Engineer: The target is an endonuclease from Gammaproteobacteria, possibly a single domain of it: MNTIIKKEVPQKTWFVYIILGTDGNYYTGITTDVQRRWQEHCGANGKSLGAKYFRGRKPLQLVYVESQLNRSGATKRECQIKKLSKSHKQELIIQKLNQIAKFPSIKSIR

The starting design is a 93-residue minibinder: PSRKEIAKEIVEEAKEIFEENKDGLSEKEKEDLVDSIIEEMLHEAVENGLPELADKVLDKYEALLYKNFEGAEQILDEVLEDLLEEIEEDEQQ

This is the structural model for those sequences.
């Protein structure tokens, strides 16, 4: 008798991403669910689940997404990207490595 | 603020966010809330130059997800409690 529902081992993909704010600055973060996290930063459904950074700043556009194969890679990559100058982040955004095209339905909050 | 104080604040804020938002949520919605909290803790650890805290958060969260069937709330509670114990142990003379 299988009364225990076997939870699948989570093989969640970690993503590193960059959001352009309305103030022209970049925010770098990590997530396992890009759409959920974007909605949270935008204040969807009136909830304040977004990052602390957005308590006085407004997200404008998701501009960069990069998948990572393992969990520690995501935090290291976030750190590397945060250290880049604004101009180097802009160069990164136009690279083939940017997977933003896989997320075409993500929109700014209205 | 010291590194220990920052780490403790990250953990305490995570607890507050969960308590403020958990009421009325389905189990799936609680899973999403816990994921959101973990992701913010990792970001805050990186932002504050605490990569060891980020590693610990990830290690504990993944270990509990792998072996624990008790639900998202209990997973988060154990992660946060373990982290606080470690931070407080580092306060010994």
């Amino acid at each position: 008798m299988n009364t225990i529902i076997k939870k699948e081992v989570p093989q969640k993909t970690w993503f590193v991403y960059i959001i352009l704010g309305t103030d022209g600055n970049y925010y770098t973060g990590i997530t396992t669910d890009v759409q959920r996290r974007w909605q949270e930063h935008c204040g969807a459904n009136g909830k304040s689940l977004g990052a602390k950074y957005f308590r006085g700043r407004k997200p404008l556009q998701l501009v960069y997404v990069e998948s990572q194969l393992n969990r520690s890679g995501a935090t290291k990559r976030e750190c590397q990207i945060k250290k880049l100058s604004k101009s180097h982040k802009q160069e990164l955004i136009i690279q083939k490595l940017n997977q933003i095209a896989k997320f075409p339905s993500i929109k700014s909050i209205r | 603020p010291s590194r220990k104080e920052i780490a403790k604040e990250i953990v305490e804020e995570a607890k507050e966010i969960f308590e403020e938002n958990k009421d009325g949520l389905s189990e799936k919605e609680k899973e999403d809330l816990v994921d959101s909290i973990i992701e913010e803790m990792l970001h805050e650890a990186v932002e504050n130059g605490l990569p060891e805290l980020a590693d610990k958060v990830l290690d504990k969260y993944e270990a509990l997800l792998y072996k624990n069937f008790e639900g998202a709330e209990q997973i988060l509670d154990e992660v946060l409690e373990d982290l606080l114990e470690e931070i407080e142990e580092d306060e010994q003379q």

Where do they meet?

Analyst: Every structure and effect here comes from a structure prediction model, with no binding measured. Binder helix 2 lies across target strand residues Trp14, Tyr27, Ile30 and Thr31, flanked by the target's basic Arg36, Arg37, Lys52 and Lys82. Binder helix 3 meets target Arg71, and helix 1 reaches target Lys52 and Arg55.

Engineer: Is the replacement H43E, in helix 2, harmful or helpful?

Analyst: Harmful, by the prediction, so the starting design remains the parent. Binder His43 rests against target Tyr27 and hydrogen-bonds to Glu78 and the Thr28 backbone. Glutamate trades those bonds for others, including ones to target Tyr17, Tyr27 and the Ile30 backbone. It also pairs with target Arg37, which lets go of binder Ser36 and Glu39, so the new contacts may come at the expense of existing ones.

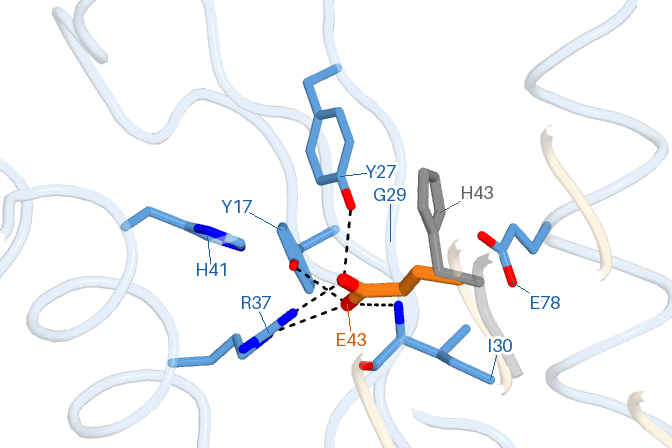
H43E, with the old side chain gray, the new one orange, and target residues including Tyr17, Tyr27 and Arg37 blue. Throughout, dashed lines are the polar contacts of just the one model drawn; only those that persist from model to model count as bonds in the text.

Engineer: Is the binder worse than the parent after L58I?

Analyst: No, it is predicted to bind about the same, and the parent stays. In helix 3, binder Leu58 touches target Trp14 and Arg71. Isoleucine keeps only the Arg71 contact, suggesting that this position need not reach the tryptophan.

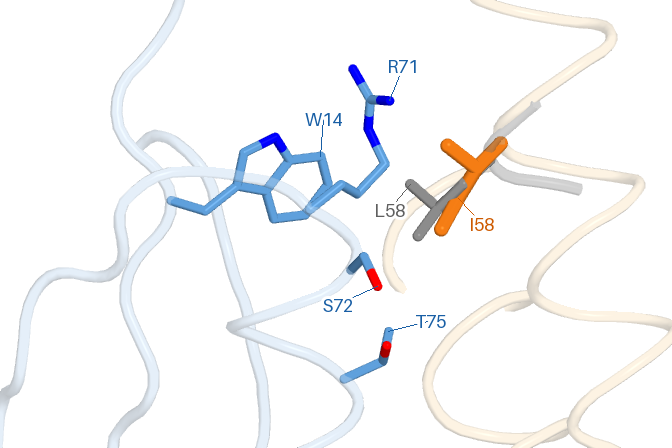
L58I beside target Trp14, Arg71, Ser72 and Thr75.

Engineer: Should I prioritize E39L when choosing which binders to make?

Analyst: No, deprioritize it; predicted binding falls sharply. Binder Glu39, in helix 2, lies against target Trp14, hydrogen-bonds to Thr31 and Thr32, and forms salt bridges with Arg36 and Arg37. Leucine can supply none of those polar bonds, which probably explains the loss, though this variant cannot be placed reliably on the target.

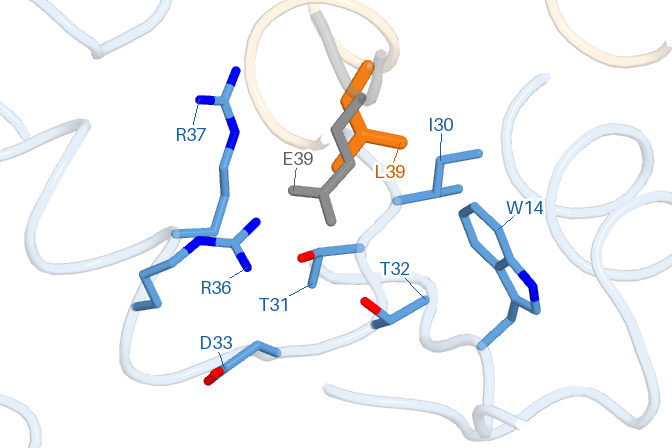
E39L with target Trp14, Thr31, Thr32, Arg36 and Arg37.

Engineer: Tell me plainly whether H43Q helps or harms binding.

Analyst: It harms predicted binding, and badly. Yet glutamine keeps the histidine's contacts with target Tyr27, Thr28 and Glu78, while binder Ser36 merely switches from target Arg37 to Arg36. The contacts do not explain so large a drop.

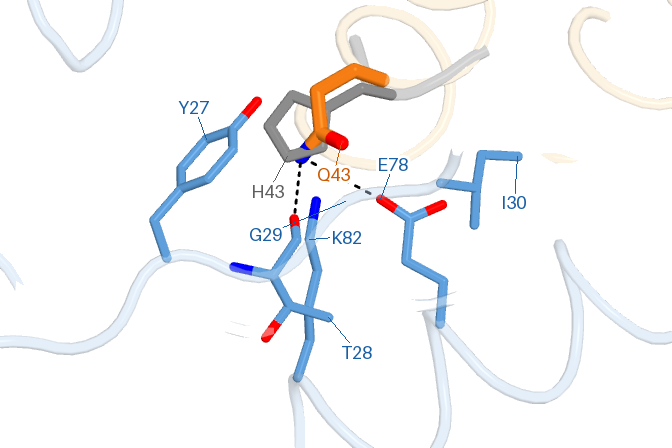
H43Q among target Tyr27, Thr28, Glu78 and Lys82.

Engineer: Is E39S harmful or helpful?

Analyst: Very harmful, the model suggests. The short serine hydrogen-bonds only to the backbone of target Ile30, giving up the glutamate's links to the threonines and arginines. Binder Asp32 gains a salt bridge to target Arg36, and binder Glu62 loses its own to target Arg71. With both leucine and serine faring poorly, I infer that position 39 needs charge and reach, so glutamate stays.

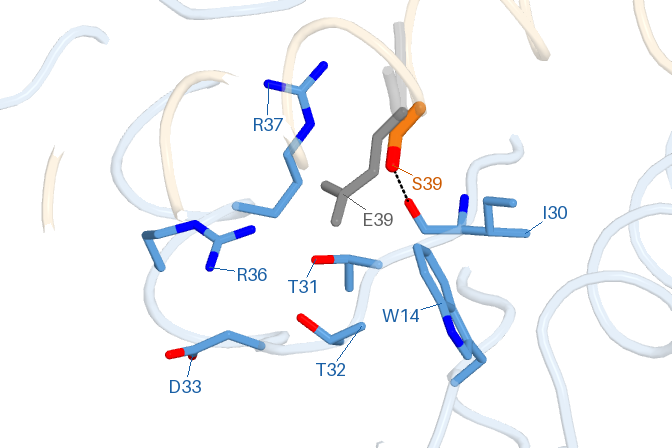
E39S with target Ile30, Thr31, Thr32, Arg36 and Arg37.

Engineer: Does E62Y leave a worse binder than the parent?

Analyst: No, it is predicted to bind better, and this variant becomes the parent. Binder Glu62, in helix 3, forms a salt bridge with target Arg71. Tyrosine still lies against that arginine and adds a hydrogen bond to target Trp14. Elsewhere, binder Val46 gains contact with target Thr75, and binder Asp59 loses its bridge to Arg71. An aromatic ring with a polar tip may suit this patch better than another charge.

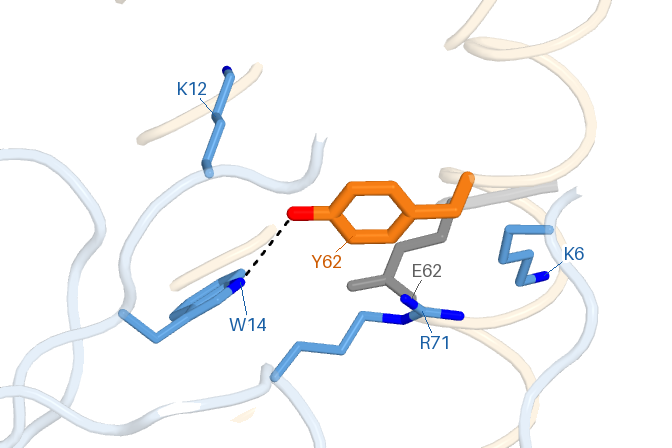
E62Y near target Lys12, Trp14 and Arg71.

Engineer: Should L42N be a priority?

Analyst: Yes, prioritize it; predicted binding rises, and it joins E62Y in the parent. Binder Leu42, in helix 2, sits against target Trp14, Ile30 and Thr75. Asparagine keeps the Ile30 contact and hydrogen-bonds to target Arg71, Thr75 and Glu78, so its amide plausibly satisfies polar groups that leucine cannot. The neighbors adjust too: binder Asp32 and Asp35 gain bonds to target Arg36 and Thr32, respectively, while the losses include binder His43's bond to Glu78.

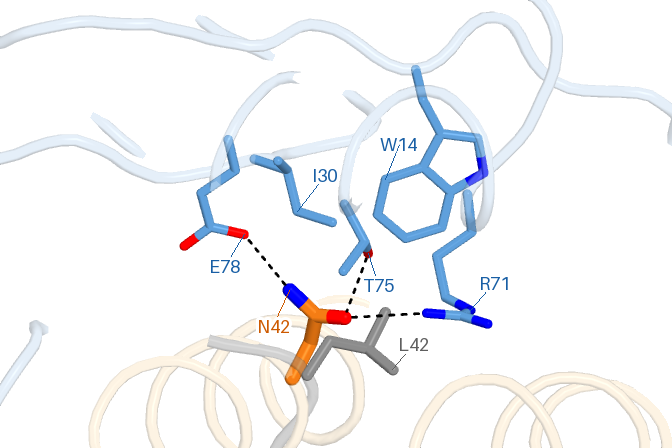
L42N among target Trp14, Ile30, Arg71, Thr75 and Glu78.

Engineer: Plainly, does E47Q help or harm?

Analyst: Neither, really, in the prediction, so it is not carried forward. The salt bridge from binder Glu47, in helix 2, to target Lys82 becomes a hydrogen bond. A neutral polar partner seems to serve that lysine about as well.

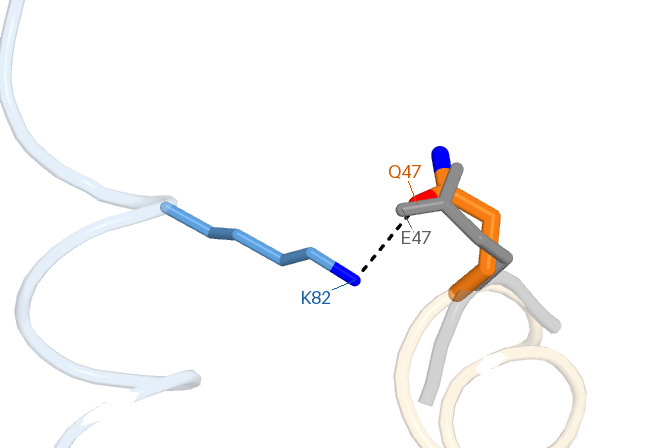
E47Q beside target Lys82.

Engineer: Is I17V harmful or helpful?

Analyst: Neither, apparently; computed binding holds level and the parent stays. Binder Ile17, in helix 1, only grazes Leu49 in a target loop, and the smaller valine does likewise.

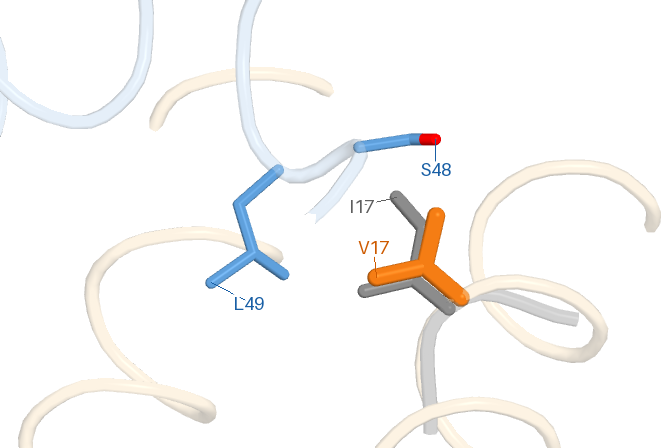
I17V near target Ser48 and Leu49.

Engineer: Is the P51H variant a worse binder than the parent?

Analyst: No, it is expected to bind better, and it becomes the new parent. Binder Pro51, in helix 3, touches target Cys79. Histidine reaches both Cys79 and Thr75, a turn apart on a target helix. That broader coverage may account for the gain, even though binder Asn42 loses its hydrogen bond to target Glu78.

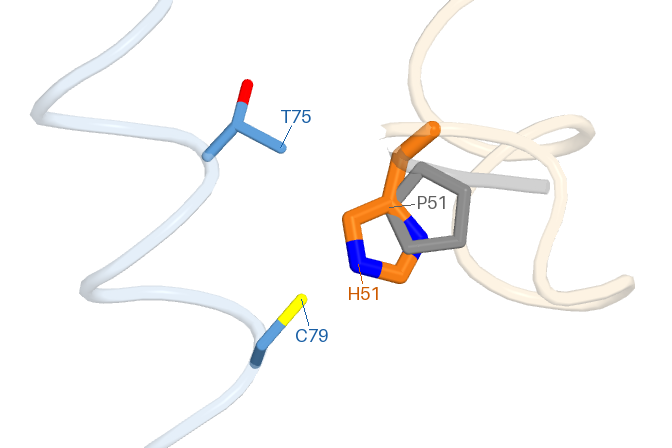
P51H with target Thr75 and Cys79.

Engineer: On this parent, should I prioritize H43E?

Analyst: No particular reason; predicted binding is about unchanged, and histidine stays. Binder His43 now contacts target Tyr27, the Thr28 backbone and Lys82. Glutamate again bonds to target Tyr17, Tyr27 and Arg37, while a few other contacts go, including the bridge from binder Asp32 to target Arg36. The same replacement hurts the starting design, so its cost seems to depend on its surroundings. Here binder Glu39 keeps its salt bridge to Arg37, which may be part of the difference.

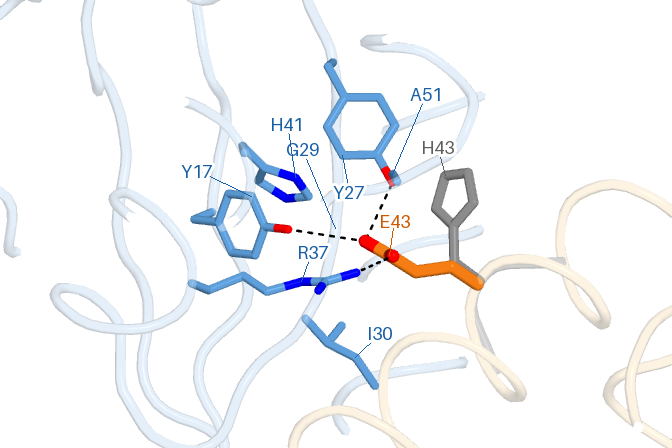
H43E in the E62Y+L42N+P51H background, with target Tyr17, Tyr27, Arg37 and Ala51.

Engineer: Tell me plainly whether L64K helps or harms.

Analyst: Neither, really, as modelled, so the parent is unchanged. Binder Leu64, in helix 3, leans on target Lys7, whereas lysine finds no lasting partner. Binder Tyr66 also loses its hydrogen bond to target Lys12. Both loop contacts appear dispensable.

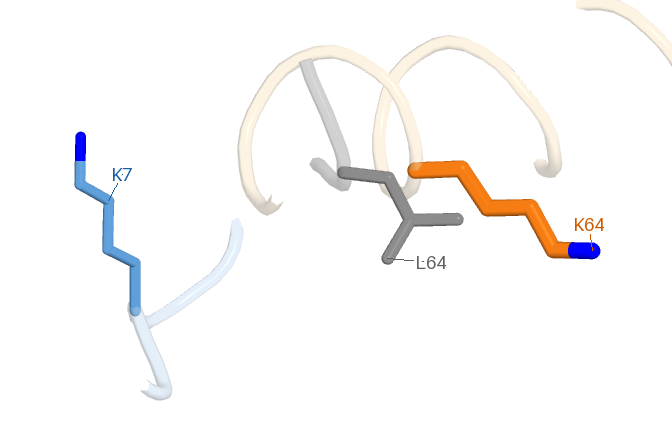
L64K near target Lys7.

Engineer: Would E44Y be harmful or helpful?

Analyst: Severely harmful, according to the prediction. Binder Glu44, in helix 2, only brushes target Lys52, and with tyrosine the model finds no dependable arrangement of the complex. Added bulk or lost negative charge near that lysine could be responsible, but so light a contact does not settle it.

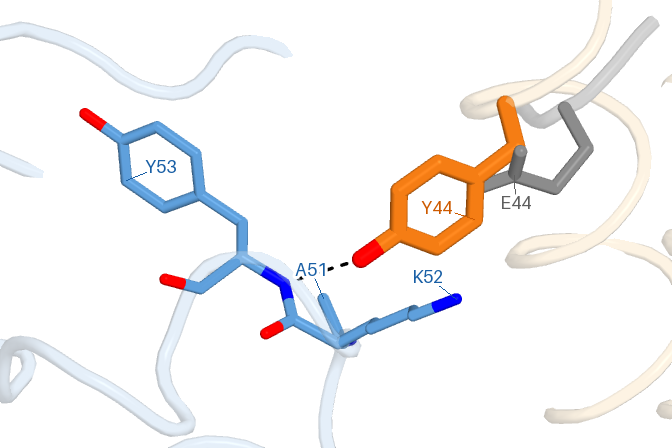
E44Y with target Ala51, Lys52 and Tyr53.

Engineer: Is the binder worse than the parent after A63E?

Analyst: Yes, it is predicted to bind far worse. Binder Ala63, in helix 3, sits against target Glu8, while glutamate holds no stable contact there. Other contacts shift as well: binder Asp32 and Asp35 lose their bonds to target Arg36 and Thr32, and binder Glu13, Leu33 and Ser36 regain earlier partners. A larger, negative side chain may be repelled by Glu8, changing how the binder sits.

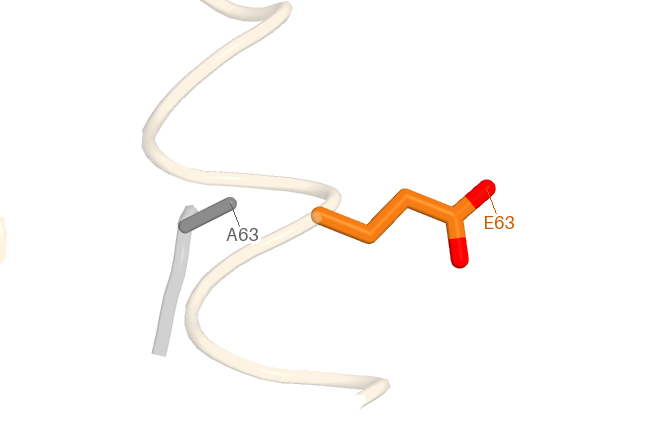
A63E, with the old binder laid onto the new pose and no target residue near enough to draw.

Engineer: Does L33V deserve priority?

Analyst: Not particularly; expected binding is about the same, and the parent stays. In this parent, binder Leu33 of helix 2 makes only glancing contact with target Leu49, as does valine. Binder Asp32 no longer sits close to the like charge of target Asp33, without evident benefit.

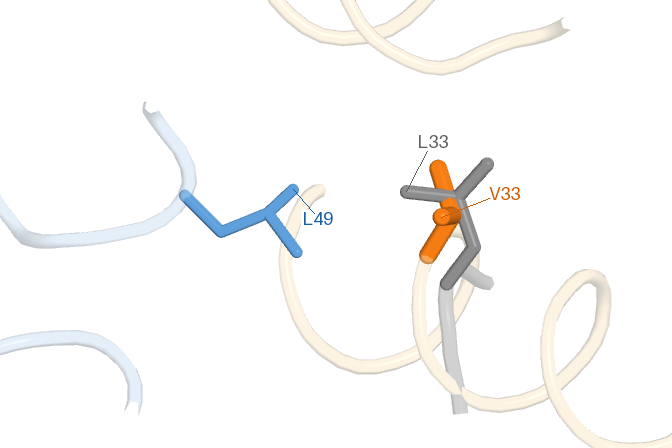
L33V beside target Leu49.

Engineer: Put plainly, does D32A help or harm?

Analyst: Neither, by the prediction, so it is not kept. Binder Asp32, in helix 2, forms a salt bridge with target Arg36 but also lies near target Asp33. Alanine scarcely reaches Arg36. Removing an attraction and a repulsion together may roughly cancel out.

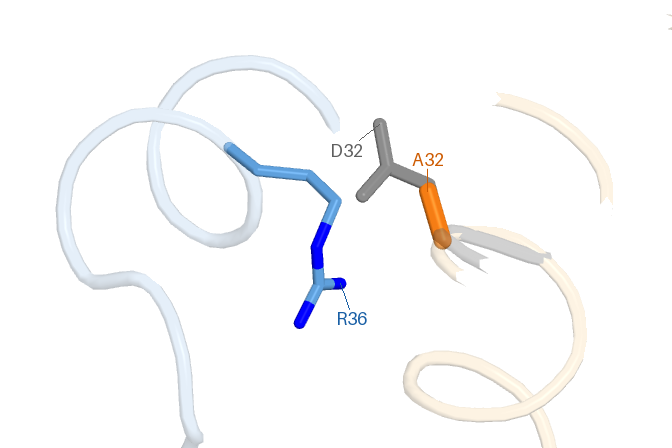
D32A beside target Arg36.

Engineer: Which design comes out best overall?

Analyst: The E62Y+L42N+P51H variant, which has a confidently modelled interface and is predicted to bind far better than the start. Its sequence is: PSRKEIAKEIVEEAKEIFEENKDGLSEKEKEDLVDSIIEEMNHEAVENGLHELADKVLDKYYALLYKNFEGAEQILDEVLEDLLEEIEEDEQQ

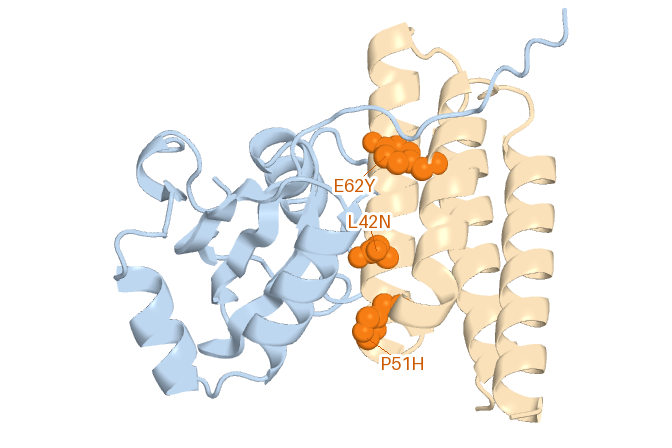
The whole final complex, with the target pale blue, the binder pale orange and the side chains of E62Y+L42N+P51H as orange spheres.

Engineer: What does this target want from a binder?

Analyst: The predictions favor an interface built on binder helix 2. Position 39 calls for glutamate, which reaches target Thr31, Thr32, Arg36 and Arg37. Histidine is the safest choice at 43, against target Tyr27, and asparagine is preferred to leucine at 42, where it bonds to target Arg71 and Thr75. On helix 3 they favor aromatic side chains: binder His51 over target Thr75 and Cys79, and binder Tyr62, which in the final design rests on target Pro10 and Trp14.

The replacements at binder positions 17, 32, 33, 47, 58 and 64 make little predicted difference. The predictions argue against leucine or serine at 39, glutamine at 43, tyrosine at 44, and glutamate in place of the small Ala63 facing target Glu8. Glutamate at 43 is neutral at best, depending on the parent.